Mutating a minibinder against a HIT family protein

The target was a HIT (histidine triad) family protein from Endozoicomonas. Its binding site consisted mostly of loops, from the proline-rich N-terminal stretch to a segment near the C-terminus. All structures and outcomes here were computed, and none were measured.

Target sequence: MFNHEPEGYPCPFCRILNSETEKKAEVLFETNSVFVCMPIHHKPASGPSLLIIPKQHVENIYDMDDSLLAELISLGKKMALAVKAAWKADGITLIQNNEPAGSQDVWHFHLHIKCRREGDNFWKAPMQRTAQALRKEWIDSFRRFMTGQSTPPVEDEA

Starting binder, 89 residues: MREEVKKELEELFDKMEKLLEAAGYGELSDEDYEEFDKLYYEIKKLLIDYLKEQGDYKSAAILEDHEGSVTLVGQAYFLKYFYFKLFEN

Predicted starting complex, target first:
């Protein structure tokens, strides 16, 4: 029980995958094994961020399959490039947290792709709940970006 | 004291869980988001104050630094982690 997900844990990421309505609303990009969505809080000076999440329910990095982990970090690179282009980030910070002492607050592995700006005071700046309308605007904007122009090359070559 | 704090926390967590359950763990209305946020900070304050009274300043600092989560479930269950730490050991 302690320092692990509790019995009957209502995993929010698995819930998204199990609902066609939630997938349509929340998923920004996906592969067979991984999906991307947006958290509900942000730091105003830094801007939006993304989450890269295995579709399989894996609690933390200690139980992650190595080949899935490699796929996740490769997608992390693709998403970092997309964030830089879509939101004009000055830099990108990647974070993955394990256990509460490591700042993990959802018991399902997720890799953060954080937009950074010069002077954003990222490590000390407060988080703010993203207004639902703004969050939807950011999601729609990112989807249009990925569909319209600076979409990274398709890697459908075997 | 301990039992009073425990009972108050359980009542607040029950209210928070009912909000989440009623929405099917999905998106909340603006009014329900406001109620959820009120409960989150109320529970957070009680947990921090009681952790400090128990001398667990490291846990209190971790919780003080937690301002939000990637999901509503993350906010709720991060608070529950400290409740379990206090009352289920």
């Amino acid at each position: 029980m302690f320092n692990h997900e509790p019995e009957g844990y209502p995993c929010p990421f698995c819930r998204i995958l199990n609902s066609e309505t939630e997938k349509k609303a929340e998923v920004l990009f996906e592969t067979n094994s991984v999906f991307v969505c947006m958290p509900i809080h942000h730091k105003p000076a830094s801007g939006p961020s993304l989450l890269i999440i295995p579709k399989q329910h894996v609690e933390n990095i200690y139980d992650m399959d190595d080949s899935l982990l490699a796929e996740l970090i490769s997608l992390g690179k693709k998403m970092a490039l997309a964030v830089k282009a879509a939101w004009k980030a000055d830099g990108i910070t990647l974070i993955q947290n394990n256990e509460p002492a490591g700042s993990q607050d959802v018991w399902h592995f997720h890799l953060h792709i954080k937009c950074r700006r010069e002077g954003d005071n990222f490590w000390k700046a407060p988080m703010q709940r993203t207004a639902q309308a703004l969050r939807k605007e950011w999601i729609d904007s990112f989807r249009r970006f990925m569909t319209g122009q600076s979409t990274p090359p398709v890697e459908d070559e075997a | 004291m301990r039992e009073e704090v425990k009972k108050e926390l359980e009542e607040l967590f029950d209210k928070m869980e009912k909000l989440l359950e009623a929405a099917g763990y999905g998106e909340l209305s603006d009014e329900d988001y406001e109620e959820f946020d009120k409960l989150y900070y109320e529970i957070k304050k009680l947990l921090i104050d009681y952790l400090k009274e128990q001398g667990d300043y490291k846990s209190a600092a971790i919780l003080e630094d937690h301002e939000g989560s990637v999901t509503l479930v993350g906010q709720a269950y991060f608070l529950k982690y400290f409740y379990f730490k206090l009352f289920e050991n």

Each variant was built on the best design so far, the incumbent, and compared with it. Mutated residues always belong to the binder, and the target's residues are marked as such.

The first variant had serine in place of Gly24, tryptophan in place of Glu67 and phenylalanine in place of Leu72. Gly24 had grazed target Arg15, Glu67 had contacted target Pro126 and hydrogen-bonded to the Met127 backbone, and Leu72 had rested on target Ile40. The predicted verdict was a severely impaired binder. Phe72 kept its contact, but Trp67 lost both partners, a plausible part of the cost.

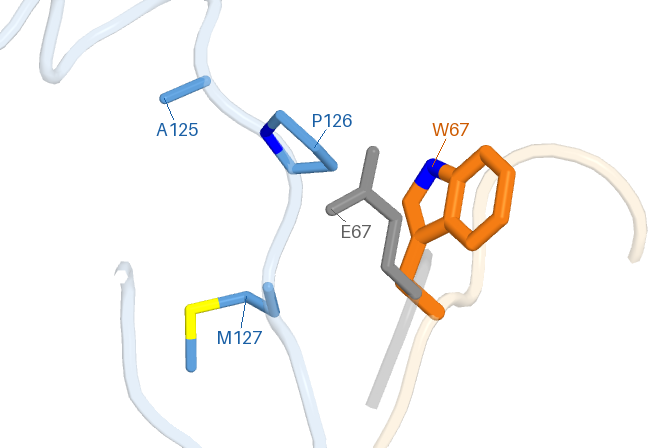
Tryptophan in place of Glu67 near target Pro126 and Met127, with the old side chain gray, the new one orange and target residues blue. Here and below, any dashes link polar atoms that lie close in one sampled model; a bond that most other predictions lack is treated as absent in the text.

Lysine was tried in place of His66, a loop residue hydrogen-bonded to target Asp105. Binding rose in the model, making this the incumbent. Lys66 formed a salt bridge with the same aspartate, which probably suited a dependable positive charge better than a mostly neutral histidine.

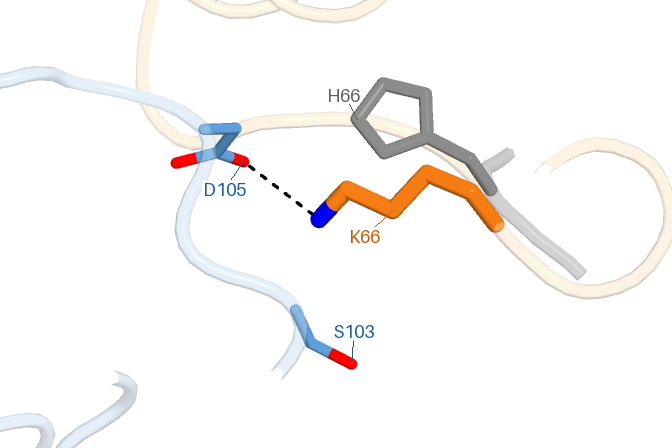
Lysine in place of His66, with target Ser103 and Asp105.

Next came aspartate in place of Glu67, then touching target Met127, and tyrosine in place of Phe78, which lay against target Pro100, Gln104 and Asp105. The interface was predicted to be about equal to the incumbent's, so neither was kept. Asp67 and Tyr78 added hydrogen bonds to the backbone of target Met127 and Pro100, respectively. Such bonds may only repay the cost of shedding water.

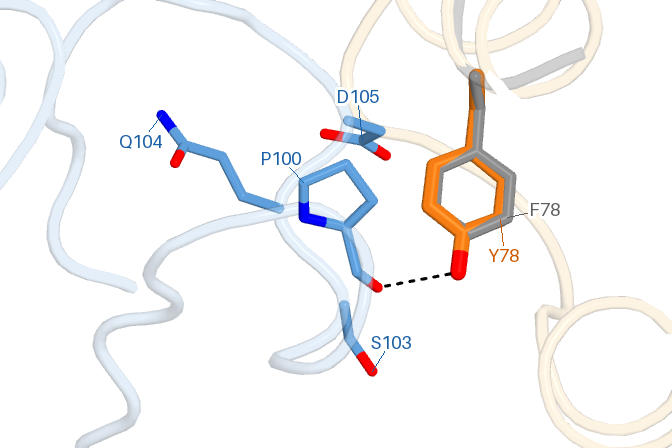
Tyrosine in place of Phe78, with target Pro100, Gln104 and Asp105.

Another variant carried glutamate in place of Gly26, which skimmed target Arg15, and valine in place of Phe84, which leaned on target Pro6. It was computed to be a poorer binder. Glu26 sat beside target Glu22, inviting repulsion, while the smaller Val84 lost the proline contact. Either could have hurt.

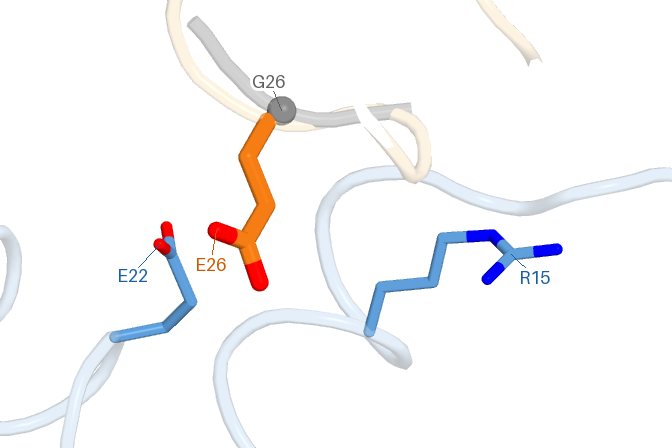
Glutamate in place of Gly26, with target Arg15 and Glu22.

Leucine in place of Tyr25 was paired with lysine in place of Tyr77. Both tyrosines had touched target Pro10, and Tyr77 also covered target Pro6 and Tyr9. Modelled binding fell steeply, leaving no reliable placement for the binder. Aromatic rings stack well against proline, so removing both may have undone this patch.

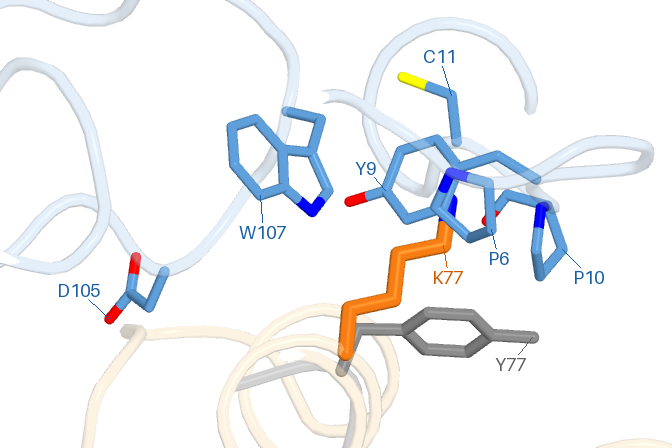
Lysine in place of Tyr77, overlaid on the incumbent's pose, with target Pro6, Tyr9 and Pro10.

One loop then received proline in place of Gly24, arginine in place of Tyr25 and glycine in place of Glu27. The originals had lain by target Arg15, Pro10 and Gln132, respectively. The predicted interface was far worse than the incumbent's. Arg25 formed a salt bridge with target Glu26 but approached the like-charged Arg135 and gave up tyrosine's contacts. Moving glycine and introducing proline may also have reshaped the loop.

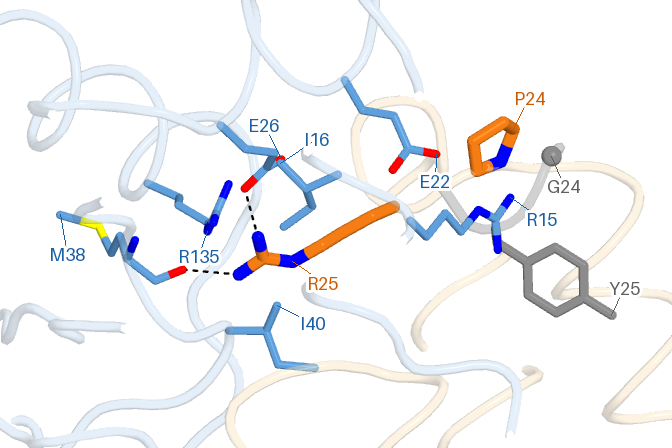
Arginine in place of Tyr25 and proline in place of Gly24, with the old binder overlaid on the new pose, near target Arg15, Glu26 and Arg135.

The binder's fourth helix took histidine in place of Gly74, which barely met target Asp105 and Val106, and asparagine in place of Phe78, the ring on target Pro100. The computed verdict was a badly weakened binder with no trustworthy pose. Histidine may have crowded a close approach, while asparagine offered little nonpolar surface.

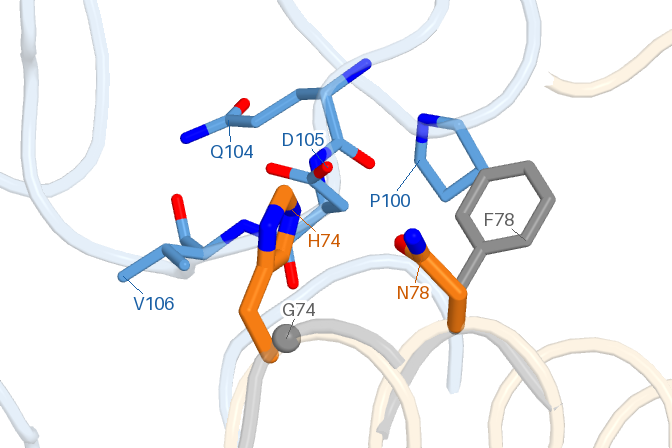
Histidine in place of Gly74 and asparagine in place of Phe78, overlaid on the incumbent's pose, with target Pro100, Asp105 and Val106.

Phenylalanine in place of Tyr25, methionine in place of Leu28 and phenylalanine in place of Val70 were tried together. Tyr25 and Leu28 had made backbone hydrogen bonds to target Arg15 and Gln132, while Val70 nestled among target Pro39, Leu51, Val106 and His110. Predicted binding dropped sharply, and the binder's position became uncertain. A ring too large for the valine's pocket was one possible cause.

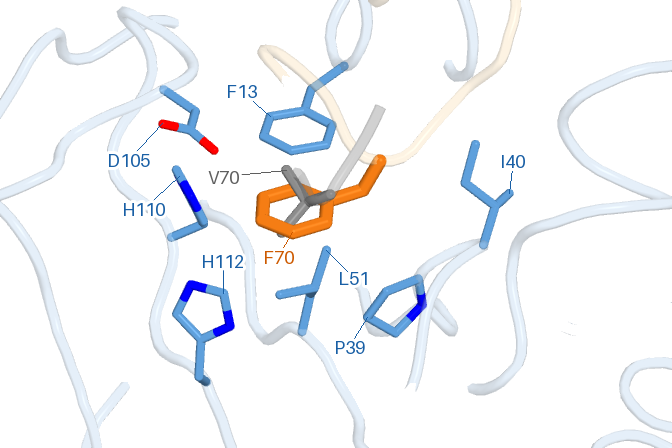
Phenylalanine in place of Val70, with target Pro39, Leu51 and His110.

The next variant had tyrosine in place of Leu72, on target Ile40, and methionine in place of Gln75, which only brushed target Ile40 and His41. Its modelled interface was better, and it became the incumbent. Tyr72 hydrogen-bonded to target Arg129, and Met75 settled against His41. That arginine also traded binder Asp37 for binder Glu27, Leu28 and Asp30, so the gain may have come from both packing and rearrangement.

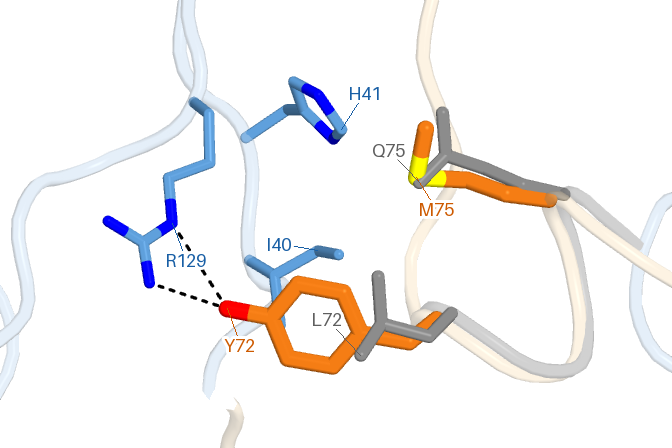
Tyrosine in place of Leu72 and methionine in place of Gln75, with target Ile40, His41 and Arg129.

Aspartate in place of Glu67 returned, with serine in place of Tyr72 and arginine in place of Phe84. Glu67 had contacted target Pro126 and Met127, Tyr72 target Ile40 and Arg129, and Phe84 target Phe2 and Pro6. The predicted verdict was an improved binder, and all three were carried forward. Asp67 kept the bond to Met127, while Ser72 hardly reached the target, suggesting that tyrosine was dispensable. Arg84 preserved the packing and added hydrogen bonds to the backbone of target Met1, Phe2 and His4. Arginine's several donors suit exposed backbone carbonyls, though its contribution was not isolated.

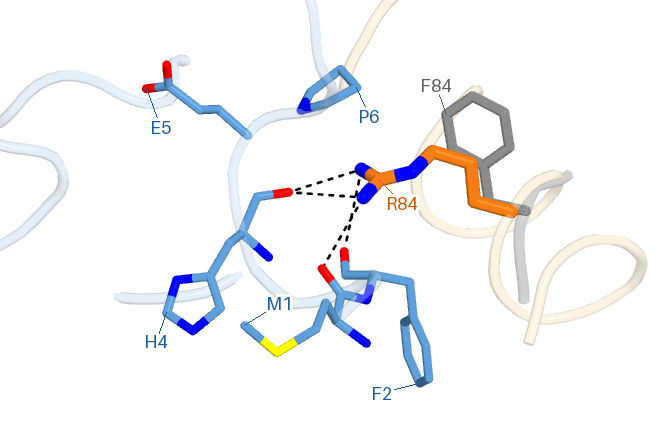
Arginine in place of Phe84, with target Met1, Phe2, His4 and Pro6.

Methionine in place of Leu28, serine in place of Asp30 and phenylalanine in place of Tyr33 followed. All three originals had engaged target Arg129, with Asp30 also bonding to target Gln132 and Tyr33 to target His41. Binding declined in the model. Met28's backbone switched to Gln132, Ser30 lost the salt bridge and hydrogen bonds, and Phe33 lacked the hydroxyl for His41. The thinner polar network probably mattered.

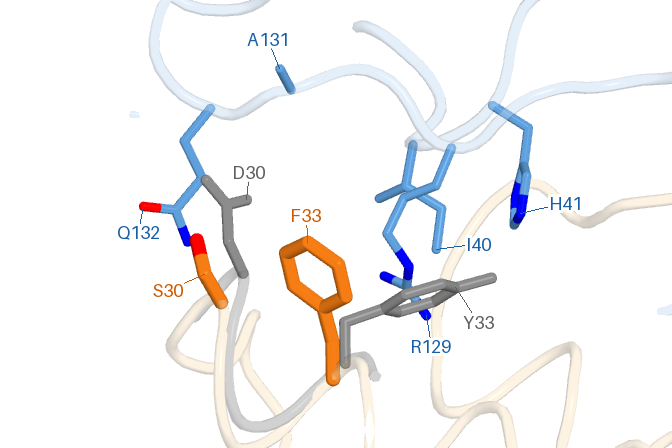
Serine in place of Asp30 and phenylalanine in place of Tyr33, with target His41, Arg129 and Gln132.

Alanine in place of Gly24 came with tyrosine in place of both Leu28 and Arg84. The old residues had hydrogen-bonded to target Arg15, Arg129 and the N-terminal backbone, respectively. The computed interface was much poorer than the incumbent's. Ala24 lost its bond, Tyr28's backbone turned to target Gln132, and Tyr84 kept only target Pro6. Losses at several separate sites likely added up.

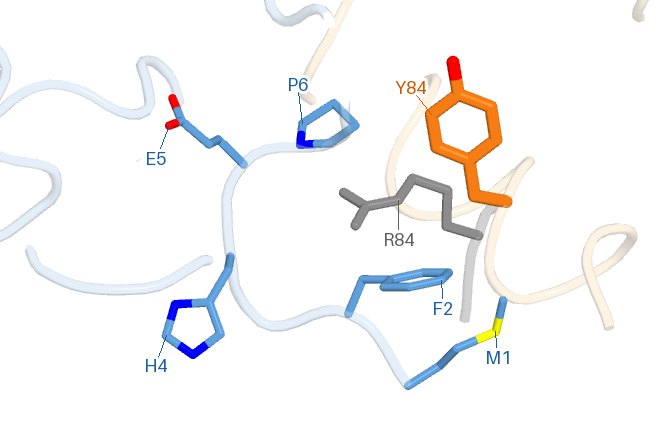
Tyrosine in place of Arg84, with target Met1, Phe2, His4 and Pro6.

One variant had only isoleucine in place of Tyr81, which lay on target Phe2, Asn3 and Pro100. It was predicted to be an impaired binder. Ile81 exchanged Asn3 for target Trp107, and nearby binder Arg84 lost its bonds to target Met1 and Phe2. Tyrosine may have helped hold the target's N-terminus within the arginine's reach.

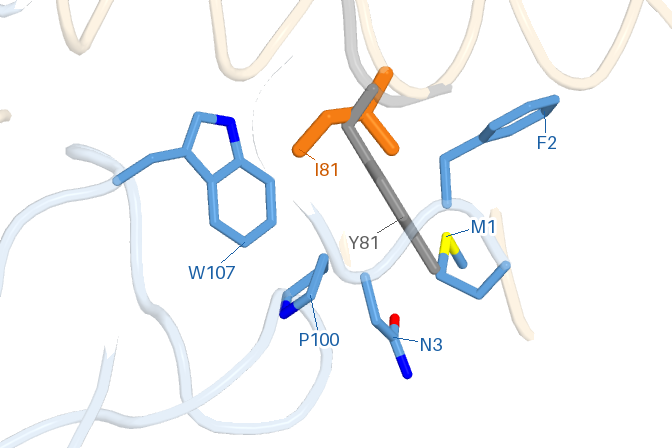
Isoleucine in place of Tyr81, with target Phe2, Asn3, Pro100 and Trp107.

Tryptophan in place of Tyr77, on the target's Pro6, Tyr9 and Pro10, was tried with phenylalanine in place of Tyr81, on its Phe2, Asn3 and Pro100. Modelled binding fell. Trp77 kept the same partners, but Phe81, like isoleucine, swapped Asn3 for target Trp107. This hinted that the hydroxyl mattered, although the larger tryptophan could also have shifted the fit.

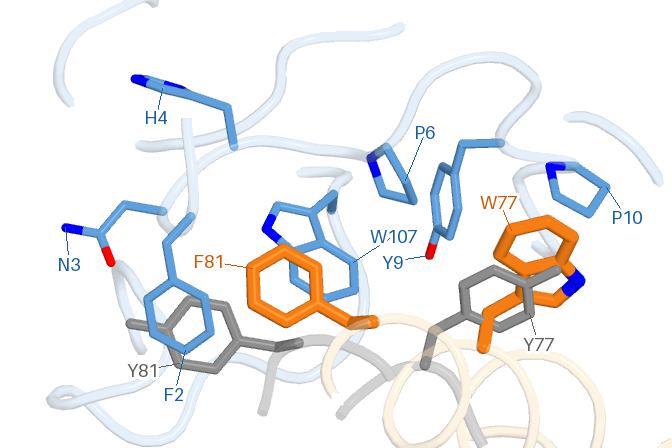
Phenylalanine in place of Tyr81 and tryptophan in place of Tyr77, with target Asn3, Pro6, Tyr9 and Trp107.

Serine in place of Tyr25, leucine in place of Glu27 and tyrosine in place of Gly74 came next. Tyr25 had touched target Pro10 and Arg15, Glu27 had paired with target Arg135, and Gly74 had faced target Asp105 and Val106. The predicted interface was far inferior, with no dependable pose. As with histidine, bulk at position 74 may have obstructed docking, but a ring and a charge were also removed.

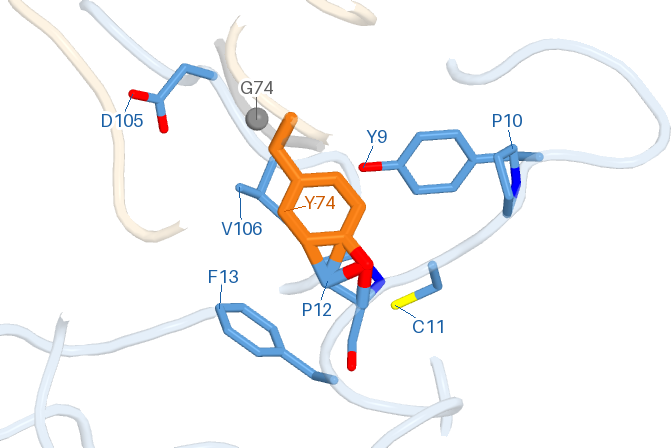
Tyrosine in place of Gly74, with target Pro12, Asp105 and Val106.

A further variant carried threonine in place of Gly24, serine in place of Phe78 and valine in place of Lys85. Their predecessors had met target Arg15, the Pro100 patch and Phe2, respectively. The computed verdict was a greatly impaired binder. Val85 retained its contact, but Thr24 lost the backbone hydrogen bond and Ser78 scarcely reached target Asp105. Since tyrosine had been tolerated at position 78, the missing ring was a likely factor.

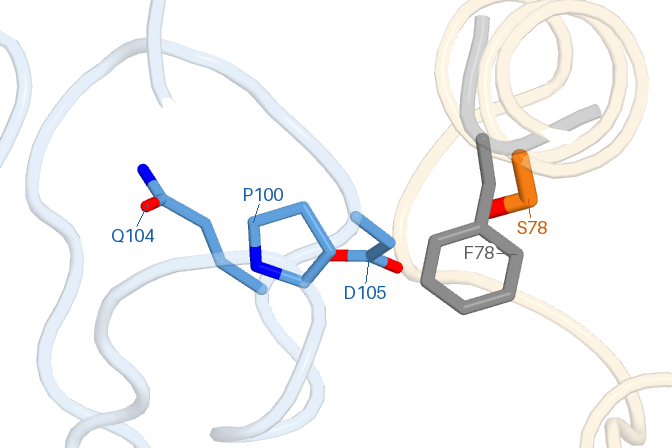
Serine in place of Phe78, with target Pro100, Gln104 and Asp105.

Glutamate was tried in place of Asp30, the partner of target Arg129 and Gln132, with valine in place of Gly68, which grazed target His41, Asp105 and Met127. Binding dropped in the prediction. Glu30 kept the salt bridge but lost Gln132, suggesting that length mattered as well as charge. Val68 gained packing on His41 and Met127, yet may have strained its loop, as binder Val70 lost contact with target Asp105 and Val106.

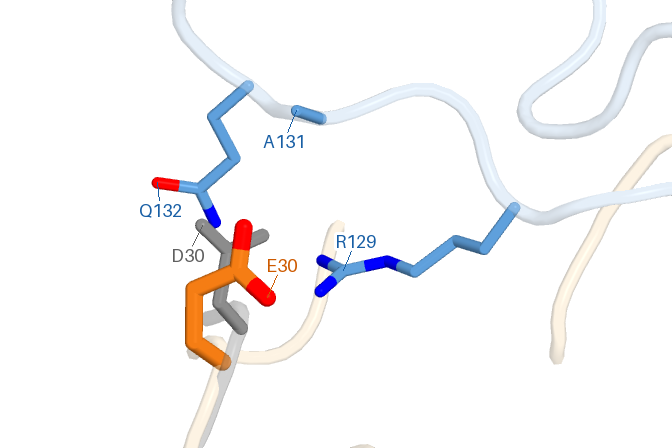
Glutamate in place of Asp30, with target Arg129 and Gln132.

Glutamate in place of Asp67, which bonded to target Met127, was combined with leucine in place of Val70, in the pocket by target Leu51. The modelled interface was much worse than the incumbent's. Glu67 lost its bond, while Leu70 reached target His112 but lost a backbone bond to target Asp105. Glutamate had served in earlier incumbents, so an overfilled pocket seemed the likelier cause.

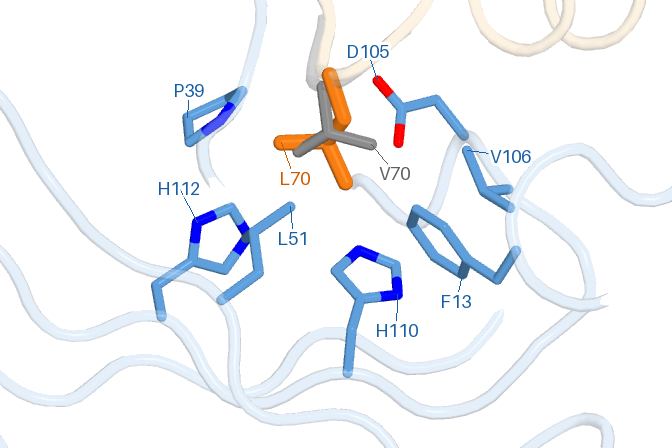
Leucine in place of Val70, with target Leu51, Asp105, His110 and His112.

The best design overall carried Lys66, Asp67, Ser72, Met75 and Arg84. It was predicted to bind far better than the starting design, with a confidently modelled interface.

Final sequence: MREEVKKELEELFDKMEKLLEAAGYGELSDEDYEEFDKLYYEIKKLLIDYLKEQGDYKSAAILEDKDGSVTSVGMAYFLKYFYRKLFEN

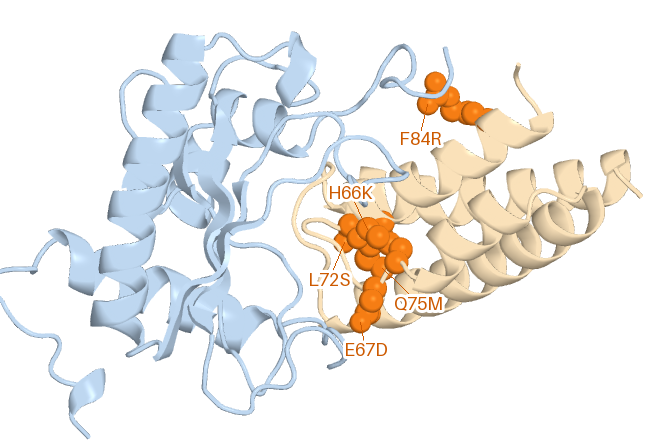
The final complex, with the target pale blue, the binder pale orange and side chains that differ from the start as orange spheres.

For this target, the predictions favored a binder with Val70 in the pocket by target Leu51, and with aromatic rings on the target's prolines: Tyr25 and Tyr77 at Pro10, and Phe78 and Tyr81 at Pro100. Around these, they favored binder Lys66 against target Asp105, Arg84 against the target's N-terminal backbone, and Asp30 against target Arg129 and Gln132. Binder Asp67 and Met75 fitted target Met127 and His41, while position 72 could be small.

The predictions disfavored enlarging the binder's Val70, removing its interface rings, placing an acid beside target Glu22, and replacing binder Gly24, Gly68 or Gly74. Only the preferences for Lys66 and Tyr81 rested on single mutations, and the rest were inferred from combinations.